The target is an RNA-binding protein from Chitinophagaceae, possibly just one domain of it.

Target sequence: MGEYSLAEAIQQFLRKSRLKSPVQALQITDVWEQLMGKTIAKYTDSIKIYGDKLYITTAVAPLKQELLFQKDQILQRVNEALGEKTIREVIIT

Starting nanobody, numbered sequentially rather than by an antibody scheme: QVQLVESGGGLVQVGGSLRLSCVVSGSLFLFVDVGWYRQAPGKRREMVADITVDGSTDYAGSVKGRFTISRDNAKKTSYLQMNNVKPEDTGVYYCRLGPLISYWGQGTQVTVSS

The predicted pose of the binder on its target:
């Protein structure tokens, strides 16, 4: 049935991205807005977890520079919010 | 880096008015909320007012209706208009910028006298 195929697709996606559950995938966007505020979240083009890396994309140069400066704090606070040390590196593009 | 400079503090009589300014260096100001905090001697620093990038405001209950926070994005400046001041408003006032690493100014002293 289609429901069983959807469940398999979700599990494959979680394994490839090293996410433990669909809740963790949805939470990264909420965690980001909670940590950085609505405006920075608005100007964040994407935020994604692949493996043990957190990818954050913004086209706004002053914001990119500030995020680069704050990489260690972002790493620490995101892992704290997720409840585990899943992320080992933050990549800002 | 981002630097914040508060000014406008001083001596003010009970019931009087004072306007504080916080000038921020750098464009980060345009993307983050600004907060005003105060610290009385022997007490912890407390939130007084906050203003979002889009202009929404929030106030501590003890100052609501008396203080008004604003921001001028062209000047990268936040203002705290203090009206009908009370003795409990005495303290060092700080502006705060930033989401994770907080940037703070050096503070400006406000002293309310009778």
């Amino acid at each position: 049935m289609g429901e069983y195929s959807l469940a398999e697709a979700i599990q494959q996606f979680l394994r490839k991205s090293r996410l433990k559950s669909p809740v963790q995938a949805l939470q990264i966007t909420d965690v980001w807005e909670q940590l950085m505020g609505k405006t920075i979240a608005k100007y964040t083009d994407s935020i994604k977890i692949y493996g043990d890396k957190l990818y954050i994309t913004t086209a706004v140069a002053p914001l990119k520079q500030e995020l680069l400066f704050q990489k260690d704090q972002i790493l620490q606070r995101v892992n704290e919010a997720l409840g585990e040390k899943t992320i080992r590196e933050v990549i800002i593009t | 880096q981002v630097q914040l400079v508060e000014s406008g503090g001083g001596l003010v009589q009970v019931g009087g008015s004072l306007r504080l300014s916080c000038v921020v260096s750098g464009s980060l100001f345009l993307f983050v909320d600004v907060g005003w905090y105060r610290q009385a001697p022997g007490k912890r620093r407390e939130m007084v007012a906050d203003i979002t990038v889009d202009g929404s405001t929030d106030y501590a209950g003890s100052v609501k209706g008396r203080f008004t926070i604003s921001r001028d994005n062209a000047k990268k400046t936040s203002y705290l208009q203090m009206n009908n001041v009370k003795p409990e408003d005495t303290g060092v006032y700080y502006c705060r910028l930033g989401p994770l690493i907080s940037y703070w100014g050096q503070g400006t002293q406000v002293t309310v006298s009778s």

All structures and binding outcomes here come from computation, not from measurement.

The first candidate changes the binder's CDR3, with P to A at position 99 and Y to F at position 103. It ranks better than the start and becomes the reference. A99 keeps proline's contact with target M36. F103 lacks the hydroxyl that bonded to target E66 and rests against target Q70 instead. The pose shifts: binder S27 gains a backbone hydrogen bond to E66, and binder F31 reaches target I40 and L63. This added hydrophobic packing may explain the gain, though neither mutation can be credited alone.

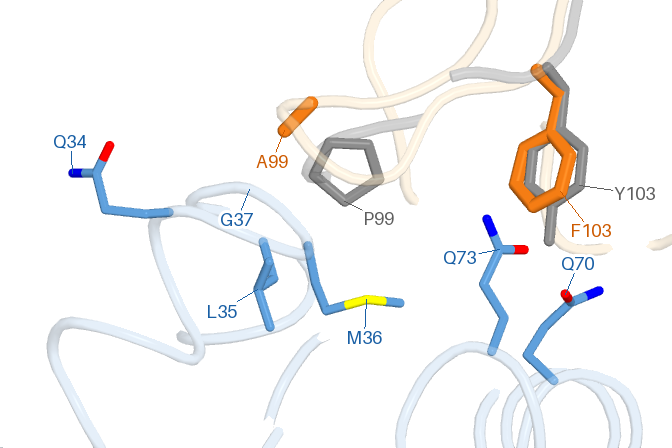
P to A at position 99 and Y to F at position 103 near target M36 and Q70, with the old binder overlaid on the new pose, old side chains gray, new ones orange and target residues blue. Here and below, any dashes link polar atoms that lie close in one sampled model; the discussion ignores those that don't recur across predictions.

Next come S to D at position 27, in CDR1, and F to L at position 103. The modelled interface deteriorates sharply. Binder residue 27 trades its hydrogen bond to target E66 for contact with P62, perhaps because the two acids repel, and L103 lies against E66 instead of Q70. As the pose moves, binder F31 loses I40 and L63.

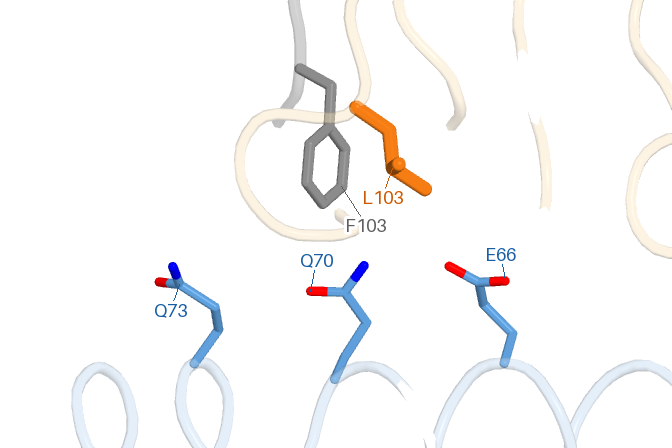
F to L at position 103, with target E66, Q70 and Q73.

With L to F at position 100 and I to L at position 101, both in CDR3, the candidate ranks far worse. Both positions keep their backbone hydrogen bonds to target L35, but residue 100 loses its bond and packing with Q34, and residue 101 no longer reaches R77. Shape, and not just hydrophobicity, seems to matter against these helices.

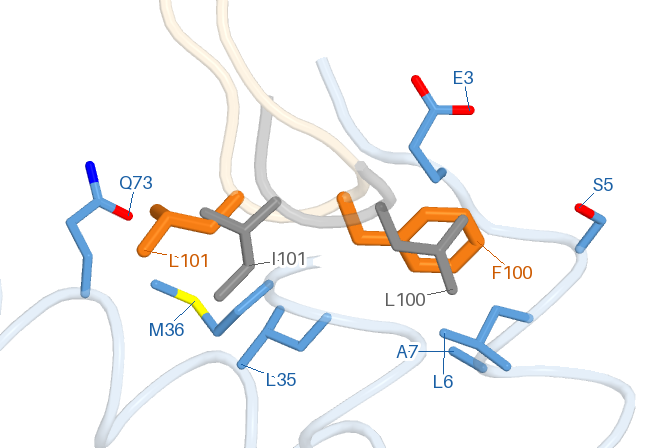
L to F at position 100 and I to L at position 101, with target residues including L35, M36 and Q73.

Changing L to E at position 28 and F to L at position 31 is predicted to be very damaging, and no reliable binding pose emerges. In the reference, these CDR1 residues touch target E66 and the hydrophobic patch of I40, V60, P62 and L63, respectively. Glutamate may repel E66, and leucine may cover the patch less fully than a ring.

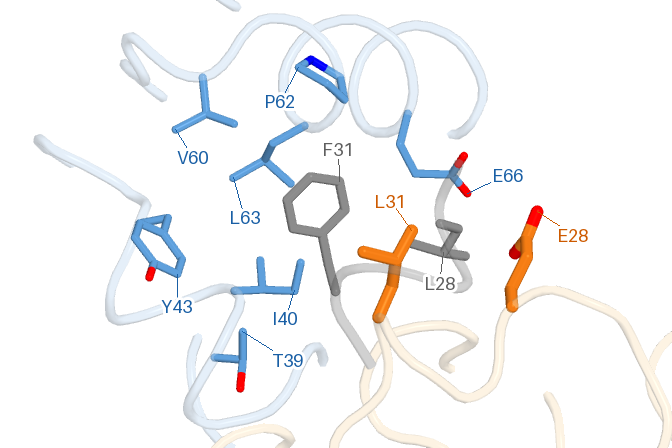
L to E at position 28 and F to L at position 31, with target I40, V60, P62, L63 and E66.

The pairing of F to S at position 31 with F to M at position 103 ranks far worse, again without a trustworthy pose. Two binder rings go at once, from the hydrophobic patch and from target Q70. Small, polar serine is probably a poor substitute on the patch.

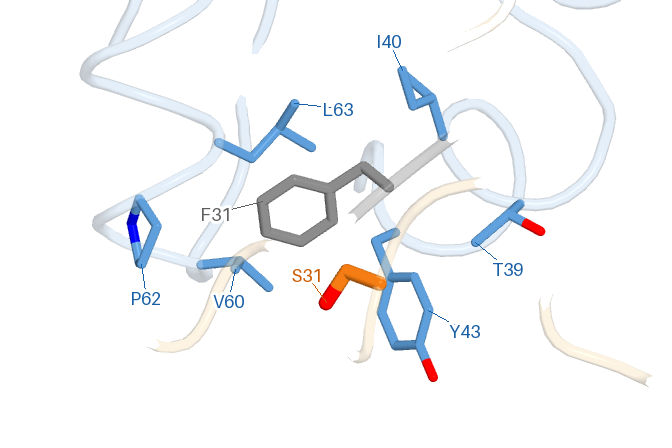
F to S at position 31, with target I40, V60, P62 and L63.

With L to M at position 100 and I to M at position 101, the modelled interface improves, giving a new reference. Binder M100 preserves the backbone bonds to target Q34 and L35 and adds one to R77. Binder M101 retains L35, M36, Q73 and R77 while extending to Q70 and I74. Flexible, unbranched methionines plausibly fit between the helices without displacing the backbone.

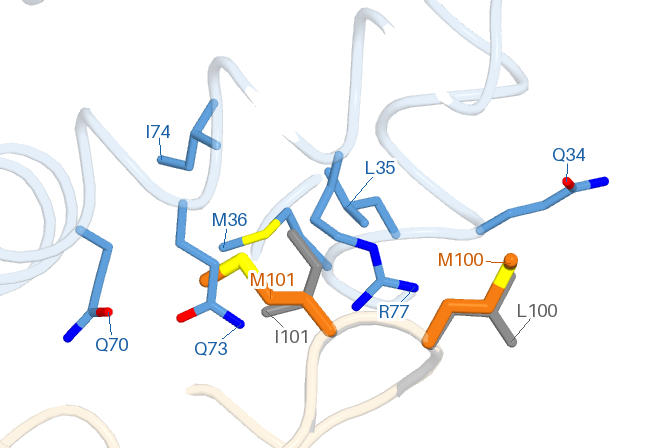
L to M at position 100 and I to M at position 101, with target Q34, L35, M36, Q70, Q73, I74 and R77.

Combining L to Q at position 28 with F to V at position 31 is expected to hurt badly, and the binder's placement becomes uncertain. Glutamine brings no negative charge to target E66, so repulsion cannot be the explanation here. Valine, though hydrophobic, is probably too short to span the patch.

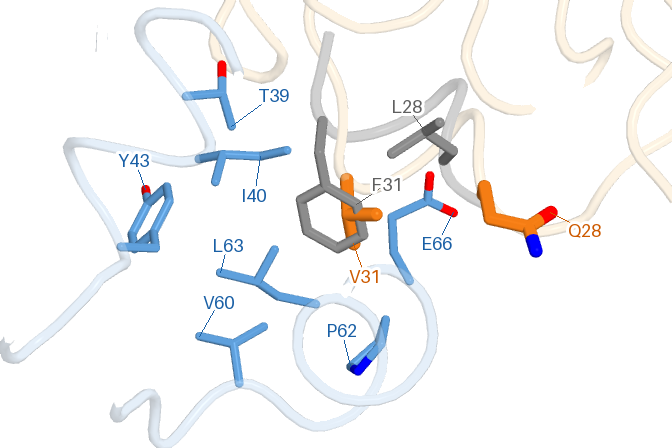
L to Q at position 28 and F to V at position 31, with target I40, V60, P62, L63 and E66.

A candidate carrying F to R at position 31 and F to M at position 103 ranks far worse and finds no convincing pose. Arginine is large, but would bring a charge onto the target's nonpolar patch, while the ring against Q70 also disappears.

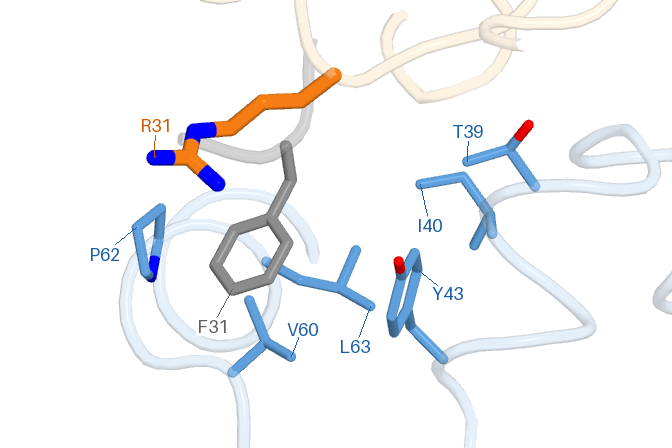
F to R at position 31, with target I40, V60, P62 and L63.

Together, F to S at position 31 and M to F at position 100 are predicted to be highly damaging. With no dependable pose, new contacts cannot be read. Both substitutions appeared in earlier poor candidates, and they plausibly disturb the patch and the bonds to target Q34 simultaneously.

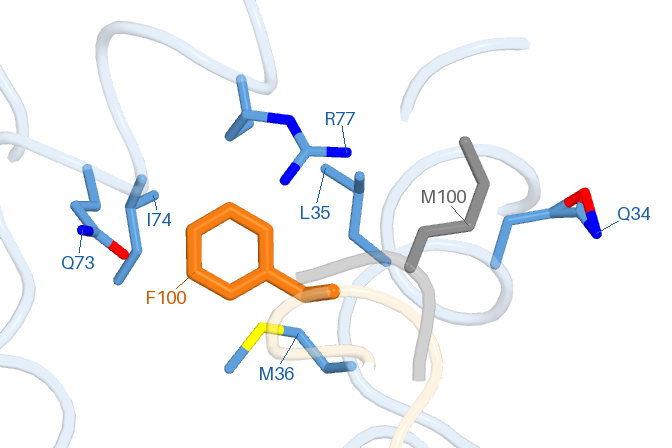
M to F at position 100, with target Q34, L35 and R77.

For A to Q at position 99 and F to Y at position 103, the modelled interface deteriorates greatly. Binder Q99 touches target G37 as well as M36, and Y103 replaces packing on Q70 with hydrogen bonds to Q70 and Q73. The contacts do not explain the drop, but extra hydrogen bonds are no guarantee of a gain, since polar groups must first shed water.

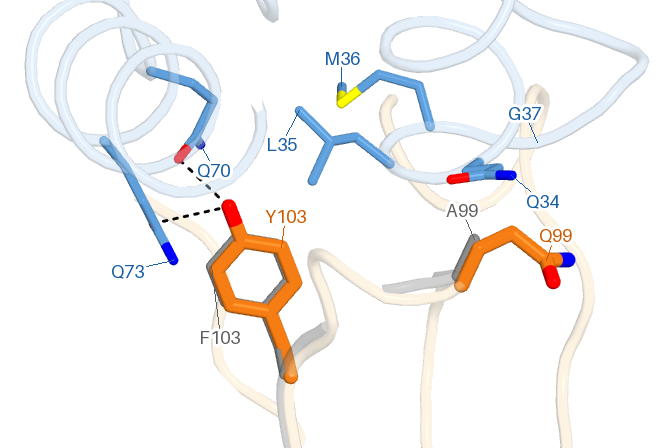
A to Q at position 99 and F to Y at position 103, with target M36, G37, Q70 and Q73.

Introducing F to Y at position 31 and A to G at position 99 is expected to hurt considerably. Binder Y31 holds target V60 and P62 but leaves I40 and L63 for Y43, suggesting that the hydroxyl displaces the ring. G99 swaps packing on target M36 for a backbone hydrogen bond, while binder M100 loses its bond to Q34.

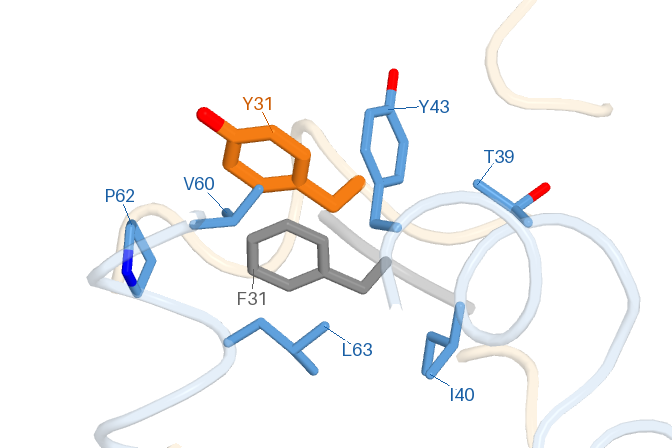
F to Y at position 31, with target I40, Y43, V60, P62 and L63.

The candidate with G to Y at position 26 and L to I at position 28 ranks far worse. Where glycine only grazed target E66, Y26 packs and hydrogen-bonds, and I28 adds target P62 and L63. However, binder F31 loses I40, so these CDR1 gains may come at the expense of the ring's fit.

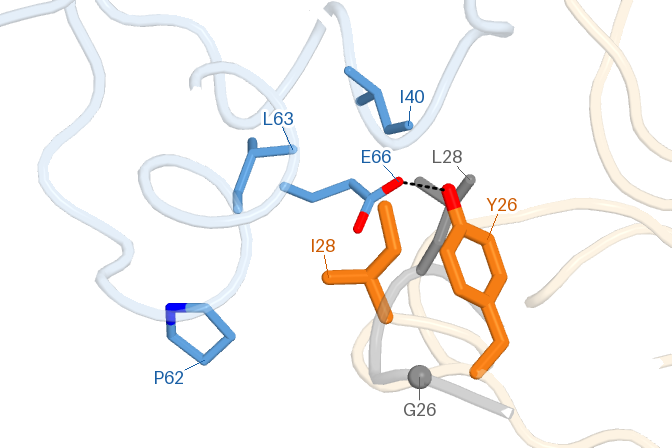
G to Y at position 26 and L to I at position 28, with target I40, P62, L63 and E66.

Two threonines, G to T at position 26 and A to T at position 99, are predicted to be strongly damaging. Binder T26 hydrogen-bonds to target E66, but T99 only brushes L35 and M36, and neighbouring M100 loses its backbone bond to Q34. A branched side chain at 99 may unsettle CDR3.

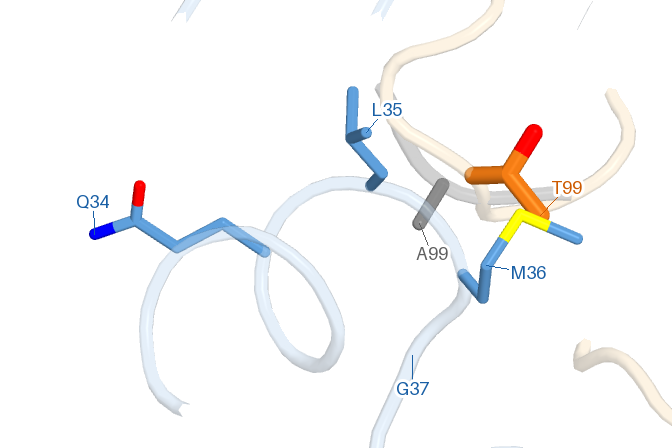
A to T at position 99, with target Q34, L35, M36 and G37.

With F to Y at position 31 and F to Q at position 103, the modelled interface deteriorates markedly. Binder Y31 again exchanges target I40 and L63 for Y43, and Q103 makes no lasting contact. The pose shifts, and M100's bond to target Q34 breaks here too.

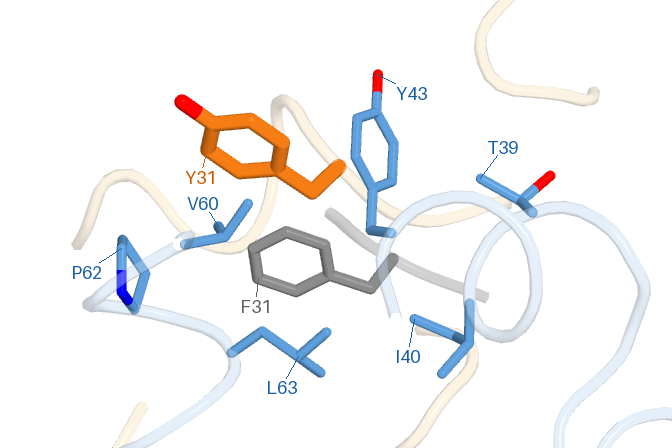
F to Y at position 31, with target I40, Y43, V60, P62 and L63.

Mutating L to I at position 28 and M to G at position 101 is expected to hurt severely. Binder I28 still contacts target E66, but G101 gives up methionine's broad packing and its backbone bond, scarcely reaching L35. Binder M100 picks up M36 and Q73 while losing Q34. The missing side chain is the likelier cause.

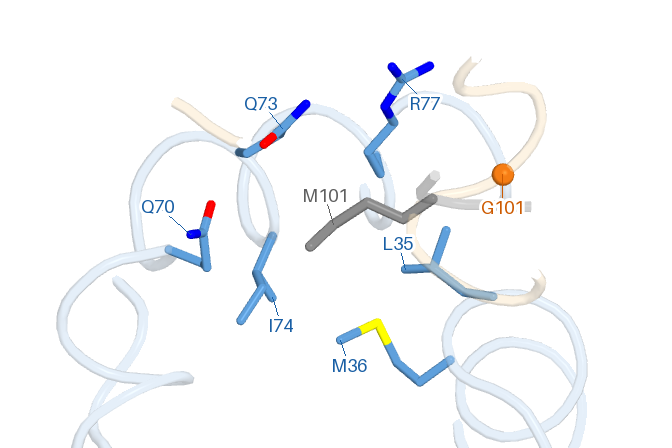
M to G at position 101, with target L35, M36, Q70, Q73, I74 and R77.

The combination of G to R at position 26 and F to W at position 103 is predicted to be advantageous and becomes the reference. Binder R26 forms a salt bridge with target E66 and packs against both E66 and F69, while W103 maintains aromatic contact with Q70. Binder S27 lets go of E66, and binder V32 of I40. Arginine may compensate by matching E66's charge, which tyrosine and threonine cannot, but tryptophan's contribution is not separable.

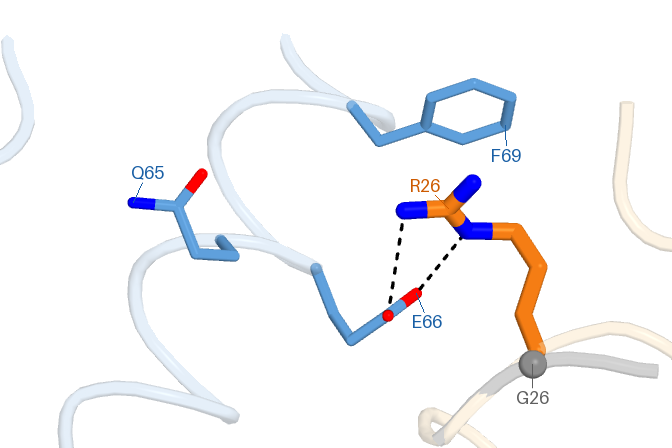
G to R at position 26, with target Q65, E66 and F69.

This design is the best overall and ranks far better than the start, with a confidently predicted interface. It carries R26, A99, M100, M101 and W103.

Final sequence: QVQLVESGGGLVQVGGSLRLSCVVSRSLFLFVDVGWYRQAPGKRREMVADITVDGSTDYAGSVKGRFTISRDNAKKTSYLQMNNVKPEDTGVYYCRLGAMMSWWGQGTQVTVSS

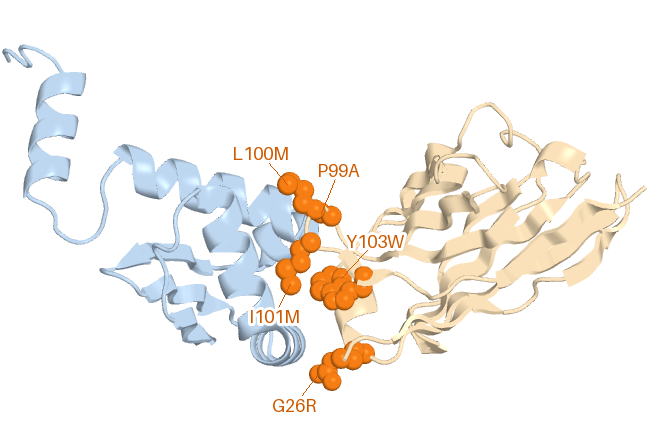
The final complex, with the target pale blue, the binder pale orange and side chains that differ from the start as orange spheres.

The predictions favor a binder with two hydrophobic anchors: phenylalanine at position 31 on target I40, V60, P62 and L63, and methionines at 100 and 101, bonding through their backbones to Q34 and L35 while 101 packs toward M36, Q70, Q73, I74 and R77. Around these, they favor arginine at 26 and leucine at 28 against target E66, alanine at 99, and tryptophan or phenylalanine at 103 against Q70. They disfavor every tested replacement of F31, acids near E66, polar side chains at 99, phenylalanine at 100 and glycine at 101. Because mutations always come in pairs, each of these single-position preferences remains an inference.